Notes on a nanobody against XisI

The target is XisI from Cyanophyceae, and the binder is a nanobody.

Target sequence: MAQLEKYRNSIKKVLTEYHKWVSGSANLDQESCLVFDEIHDQYFWLFMGWEGKKKIRNIQVHIRIKNDKIYIEEDWTEEGIANELLTEGVPKEDIVLAFHDPESRKFTEFAVV
Starting binder sequence: QVQLQESGGGLVQPGGSLRLSCAASGSTSSIYVMGWYRQVPGKERELVATITISGRTIFADSARGRFTISRGNAKNTVYLQMNNLKPEDTAVYYCWSLGLTGSADNTWGQGTQVTVSS

Here is the predicted structure of the unmutated complex.
Amino acid sequence: MAQLEKYRNSIKKVLTEYHKWVSGSANLDQESCLVFDEIHDQYFWLFMGWEGKKKIRNIQVHIRIKNDKIYIEEDWTEEGIANELLTEGVPKEDIVLAFHDPESRKFTEFAVV
Amino acid sequence: QVQLQESGGGLVQPGGSLRLSCAASGSTSSIYVMGWYRQVPGKERELVATITISGRTIFADSARGRFTISRGNAKNTVYLQMNNLKPEDTAVYYCWSLGLTGSADNTWGQGTQVTVSS
């Protein structure tokens, strides 16, 4: 559907903006990475690198498209990916805050599933 | 991180009223839902009431009609007005919040005791 392609583009735009923002700040021990699988609709923004002697791979955001909705599986941003998607014109009923357990989602105005 | 601090608990006679307050501090811009749960010793926490940033409310059946919930002007404070209190309302009341990020998932206050006794 044309709407699904619009959602893919919105996800990529939002994550790319976060990636660009942090890439302007030098952190020689850690690197910002984007991973977009548009065939299976899996979208990641993560940091890779080192904290001293400890290897790190910290997912900042994980989004997937499932059943024509955007599932936010991980979100460690300050303002929230859901807010960025709302600004892009994605309606609340097509966004699932999947980092909350299913019972907690009932208390929000976003989709449960 | 979000931190929640309750106040307003105490001892009250049956039929009386109390107003609980909860103030949020820290990374409050992501808070979307605030509310109240309560717990009687030996039992699981149970929902009392919630309110979203837009003002939509949910009440447990035991609270409906007797309790009201509201948010302060800055939306970082939630109030629970409890009227016509009964001995079965005796519990520790916990403030609770839910936000738009993983760090704001299910945040709890330390609780405030409400005792309804003659």

Every structure here is a computed model, and whether a change helps, hurts or leaves binding alone was also judged by computation, not measured. Numbering runs sequentially along each chain.

G99W and T101R on the binder, both in CDR3: binding is predicted to be far down vs. the starting design. Before the changes, G99 makes a backbone hydrogen bond to target H100, and T101 rests against target D75. Afterwards neither new side chain can be placed reliably, so there are no contacts to read. Two bulky residues may simply be too much for this stretch of the loop. The starting design stays the incumbent.

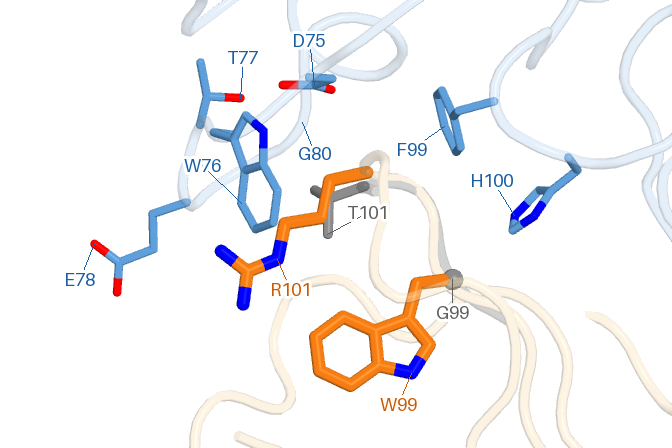
Close-up of binder changes G99W and T101R, old side chains gray and new ones orange, near target residues D75 and H100 in blue. Here and below, any dashes link polar atoms that lie close in one sampled model; the text follows the consensus of the predictions, so the two can differ.

With G99R and D105L in place, both in CDR3, the target is predicted to be engaged worse than by the incumbent. R99 keeps the backbone hydrogen bond to target H100. At 105 the aspartate had hydrogen-bonded to H100 and lain against it, though close to the like charge of target D101; L105 has no lasting contact. L98 and L100 pick up target T108 and L97, without making up the difference. Leucine cannot hydrogen-bond through its side chain, which may be part of the cost. Neither change is kept.

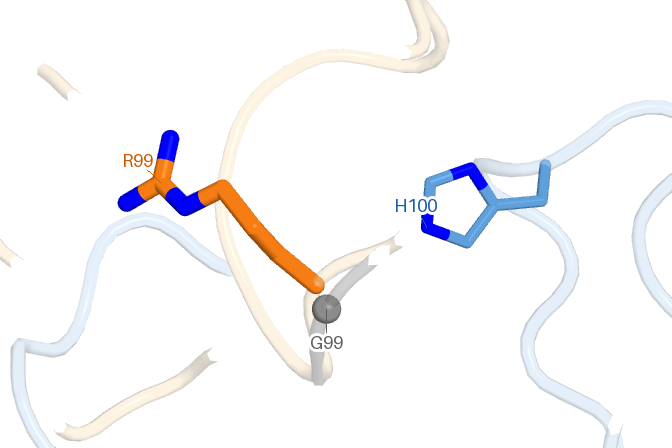
Close-up of binder change G99R near target residue H100.

Binding by the Y32D variant, changed in CDR1, is predicted to surpass that of the incumbent. This is a surprise from the contacts. Y32 hydrogen-bonds to target K92 and E109 and covers T108, E109 and F110, whereas D32 only grazes L97, T108 and F110. The model also no longer shows binder D105 crowding target D101, but that is thin evidence, and the contacts leave the gain unexplained. D32 is carried forward.

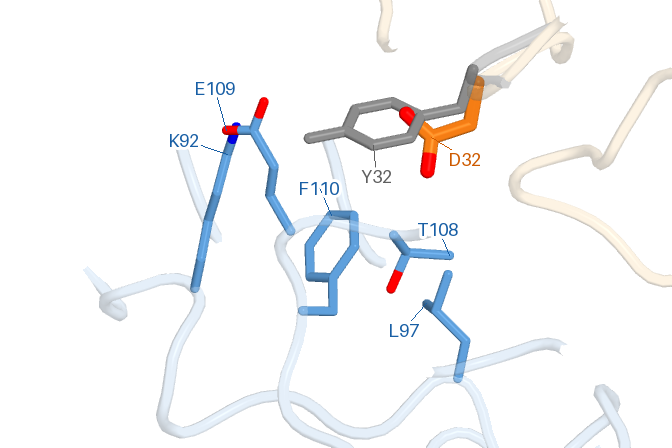
Close-up of binder change Y32D near target residues K92, T108, E109 and F110.

T52M in CDR2 and G99E in CDR3 on the binder: binding is predicted to be far down vs. the incumbent. T52 had hydrogen-bonded to target E109; M52 only makes van der Waals contact with F107 and E109. E99 preserves the backbone bond to target H100, yet its neighbors L98 and D105 both lose their hold on that histidine. Methionine's inability to hydrogen-bond to E109 is a likely contributor, but the two changes cannot be separated. Both are dropped.

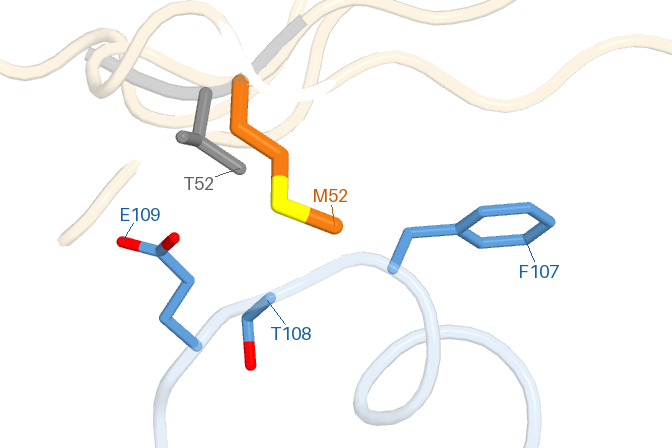
Close-up of binder change T52M near target residues F107, T108 and E109.

With S29P in CDR1 and G102N in CDR3, the target is predicted to be engaged better than by the incumbent. S29 had only light contact with target E78 and E79, and P29 has none that lasts. G102 already pairs backbone to backbone with target D75. N102 keeps that pairing, adds a side-chain hydrogen bond to the backbone of D75, and lies against E74, D75, W76 and F99. The polar asparagine side chain probably accounts for much of the gain, though the pair was tested together. Both changes are carried forward.

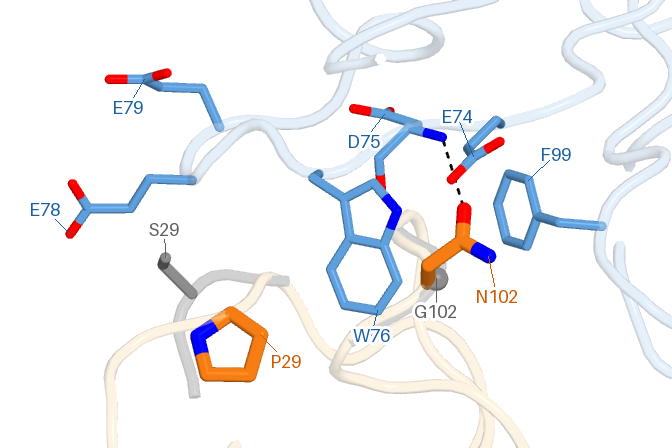
Close-up of binder changes G102N and S29P near target residues E74, D75, W76 and F99.

Binding by the T52M and W96F variant is predicted to trail that of the incumbent by a wide margin. M52 again gives up the hydrogen bond to target E109. In CDR3, W96 had lain firmly against target F107, and F96 makes only slight contact there. Binder Y37 and L98 move onto F107 and N106 bonds to H100, but R56 loses its bond to the backbone of T108, I58 leaves F107, and D105 loses its bond to H100. Phenylalanine is smaller than tryptophan and may cover F107 too thinly. The incumbent stands.

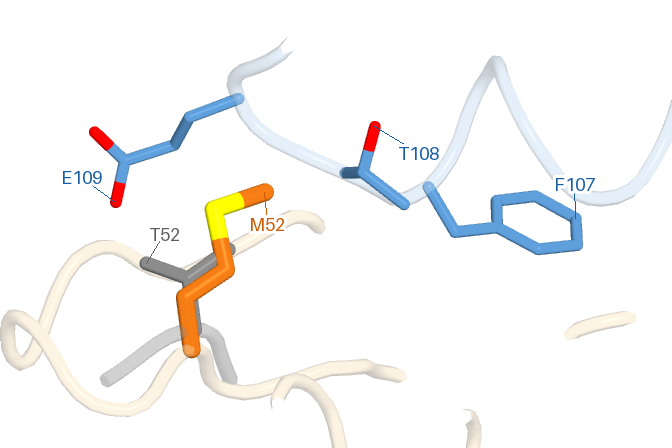
Close-up of binder change T52M near target residues F107, T108 and E109.

L98Q and G99S on the binder, side by side in CDR3: binding is predicted to be down vs. the incumbent. L98 had nestled against target H100 and S104. Q98 stays on H100 and hydrogen-bonds to the backbone of S104, while S99 keeps its own backbone bond to H100. D32 and S103 even gain contacts, with target T108 and the backbone of T77. Counting contacts would not predict a loss; perhaps a polar side chain pays more to leave water than leucine does. Neither change is kept.

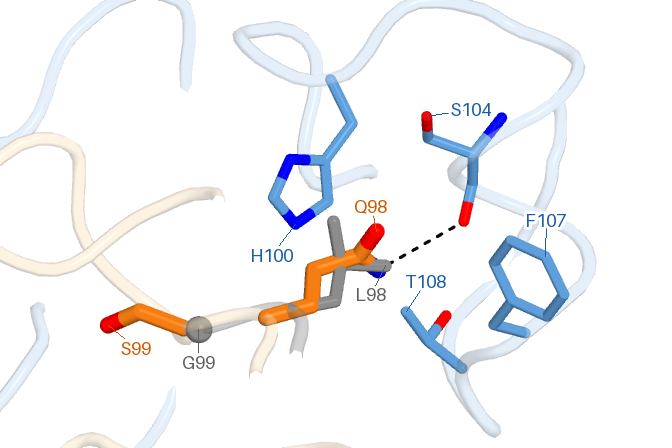
Close-up of binder changes L98Q and G99S near target residues H100 and S104.

With L100K in place in CDR3, the target is predicted to be engaged worse than by the incumbent. L100 sits against target F110. K100 still touches F110 and adds both contact and a hydrogen bond with target N83. The new bond evidently does not pay for the swap, plausibly because a charged group is a poor exchange for a greasy one beside an aromatic ring. L100 stays.

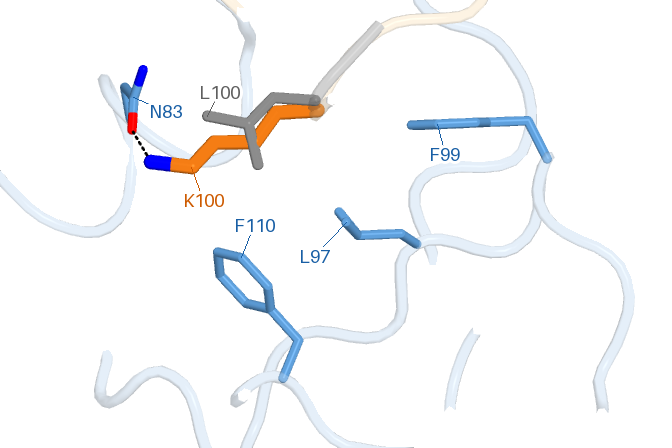
Close-up of binder change L100K near target residues N83 and F110.

Binding by the S103Y variant, also in CDR3, is predicted to resemble that of the incumbent. S103 touches target W76; Y103 covers W76 and T77, but neighboring N102 loses its contact with E74. The larger aromatic surface may be offset by that small loss. With no gain, S103 is retained.

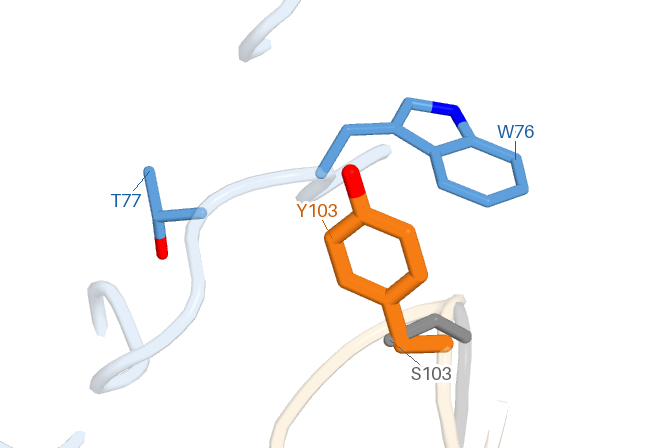
Close-up of binder change S103Y near target residues W76 and T77.

V33K in CDR1 and T52N in CDR2 on the binder: binding is predicted to be far down vs. the incumbent. V33 had rested on target F107 and T108, and T52 had bonded to E109. The model gives no trustworthy placement for either replacement. A charged lysine is an unlikely partner for the F107 ring, but T52N may matter just as much. Both are dropped.

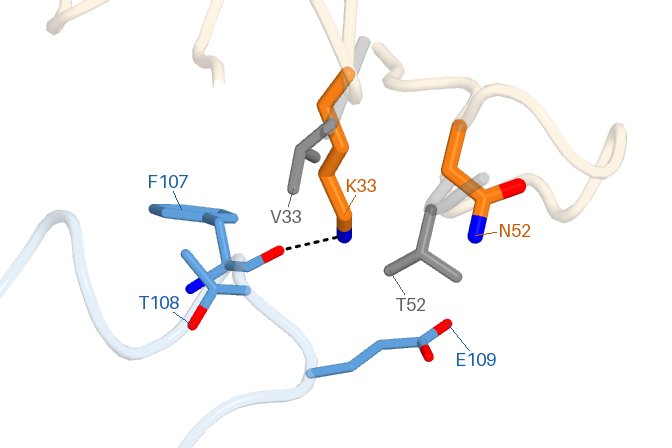
Close-up of binder changes V33K and T52N near target residues F107, T108 and E109.

With T52R alone in CDR2, the target is predicted to be engaged far worse than by the incumbent. R52 stays against target E109 but trades its hydrogen bond there for one to the backbone of F107. Around it, V33 comes away from F107 and T108, and R56 loses its bond to the backbone of T108. Arginine is much larger than threonine and probably pushes these neighbors aside, so its charge match with E109 is no rescue. T52 stays.

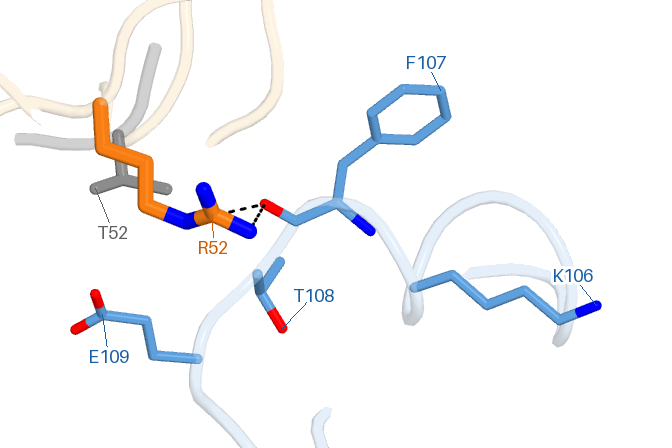
Close-up of binder change T52R near target residues F107, T108 and E109.

Binding by the L98F and L100G variant is predicted to fall far short of that of the incumbent. The two CDR3 leucines had covered target H100 and S104, and F110, respectively. Neither new residue is placed with confidence. Glycine has no side chain to offer F110, which may account for some of the loss; the share due to F98 is unknown. Both leucines stay.

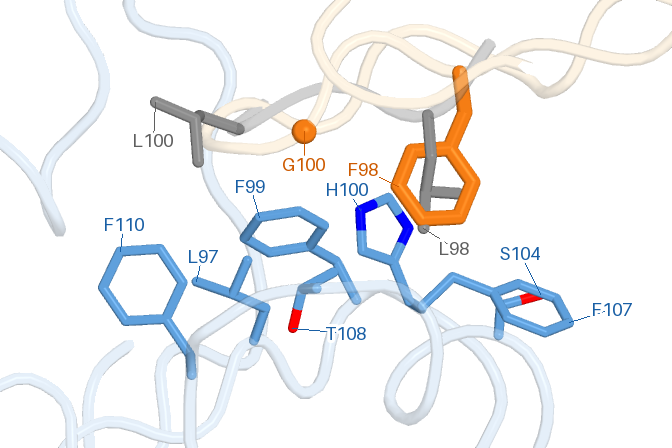
Close-up of binder changes L98F and L100G near target residues H100, S104 and F110.

N102Y and N106E on the binder, both in CDR3: binding is predicted to be down vs. the incumbent. Y102 keeps the backbone pairing with target D75 and its contact with W76 and F99, but loses the side-chain bond to the backbone of D75. N106 had hydrogen-bonded to target D101; E106 just skims S104. Glutamate carries the same negative charge as D101, a plausible reason for the lost bond. Both asparagines remain.

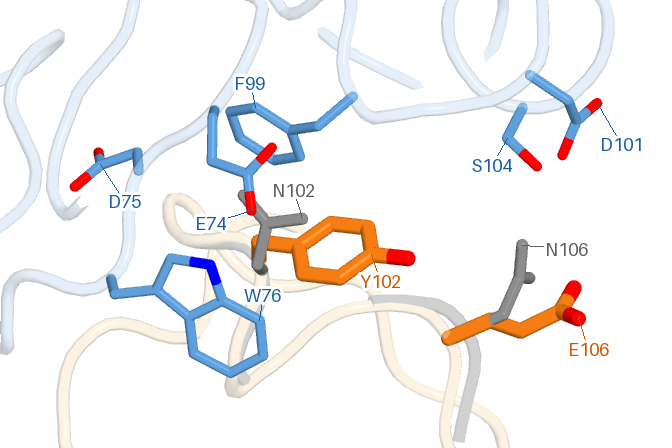
Close-up of binder changes N102Y and N106E near target residues D75, W76, F99 and D101.

With G99D and T101I in place in CDR3, the target is predicted to be engaged worse than by the incumbent. D99 holds the backbone bond to target H100, and I101 touches T77 as well as D75. L100 also reaches A82 and N83. Against that, S103 leaves W76 and D105 loses its bond to H100. Added bulk may have shifted the loop, though the pair cannot be untangled. Neither change is kept.

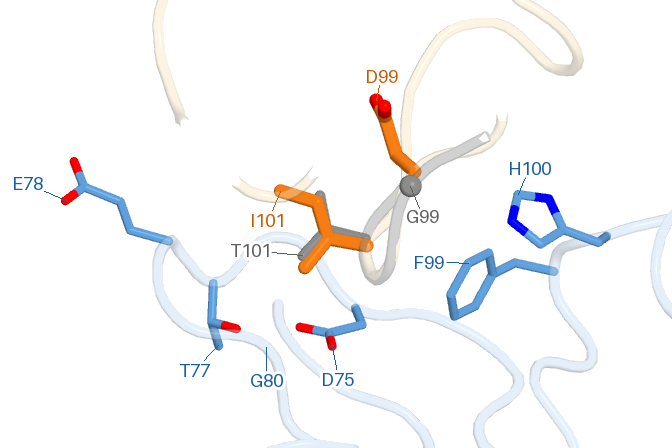
Close-up of binder changes T101I and G99D near target residues D75, T77 and H100.

Binding by the S103D and A104T variant, again in CDR3, is predicted to surpass that of the incumbent. D103 lies against target W76 just as S103 did, and position 104 has no lasting target contact before or after. The contacts therefore do not explain the gain, nor show which change brings it. Both are carried forward.

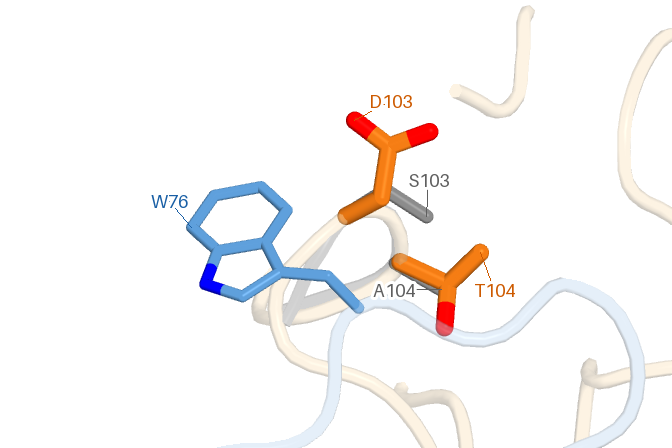
Close-up of binder changes S103D and A104T near target residue W76.

P29V in CDR1 on the binder: binding is predicted to be flat vs. the incumbent. P29 only brushes target E79 and N83, while V29 settles against E78 and E79. A greasy side chain probably gains little from two acidic neighbors. P29 is retained.

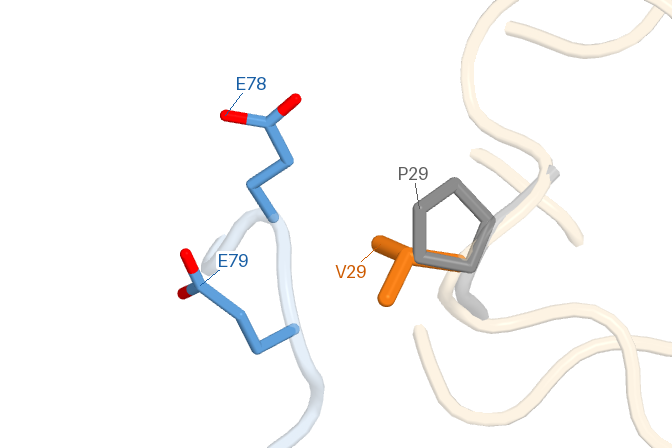
Close-up of binder change P29V near target residues E78 and E79.

With S54L and I58L in place, both in CDR2, the target is predicted to be engaged worse than by the incumbent. S54 had hydrogen-bonded to target E109, and L54 merely lies against it. L58 stays on F107 as I58 did. The lost bond, which leucine cannot replace, is the likelier cause, but I58L is not cleared. Both are dropped.

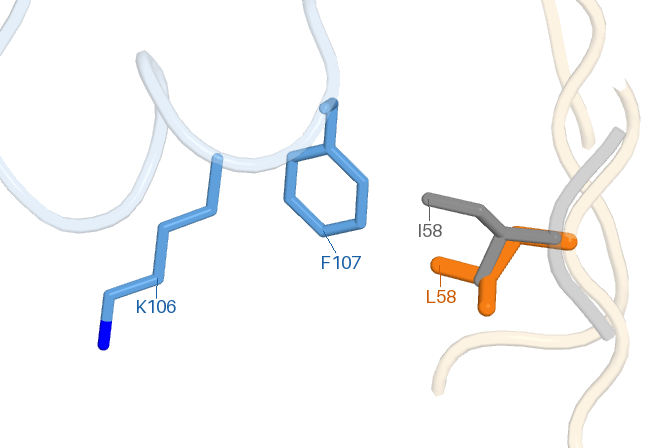
Close-up of binder change I58L near target residues K106 and F107.

The best design is therefore the one carrying Y32D, S29P, G102N, S103D and A104T, predicted to bind far better than the start.

Final binder sequence: QVQLQESGGGLVQPGGSLRLSCAASGSTPSIDVMGWYRQVPGKERELVATITISGRTIFADSARGRFTISRGNAKNTVYLQMNNLKPEDTAVYYCWSLGLTNDTDNTWGQGTQVTVSS

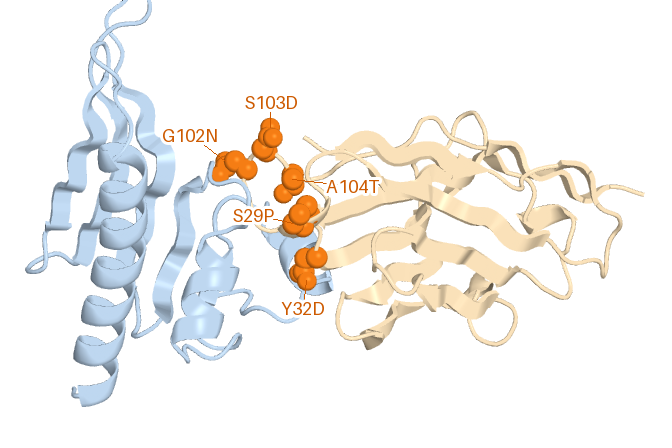
The whole final complex, target pale blue and binder pale orange, with the side chains that differ from the start as orange spheres.

What the predictions favor is a greasy patch on target F107, ringed by well-placed polar contacts. V33, L47, T50, I58 and W96 of the binder meet F107; keep 33 greasy and 96 a tryptophan, though both were tested only alongside other changes. Target E109 wants small hydrogen-bonding side chains at 52 and 54, with R56 forming a salt bridge to it. Position 52 is the least forgiving: methionine, asparagine and arginine all fare far worse, and arginine does so alone. In CDR3, keep leucine at 100 against F110, where lysine alone costs binding, and preferably at 98 against H100 and S104. Leave G99 as glycine: five replacements all accompany losses, even where its backbone bond to H100 survives, though never tested singly. Asparagine suits 102, beside the backbone of D75, and 106, beside D101, where a second acid looks unwise. D105 is worth keeping for H100. Position 29 tolerates proline or valine, and 103 accepts serine or tyrosine equally, with aspartate favored there alongside T104. D32 is favored too, for reasons the contacts do not reveal.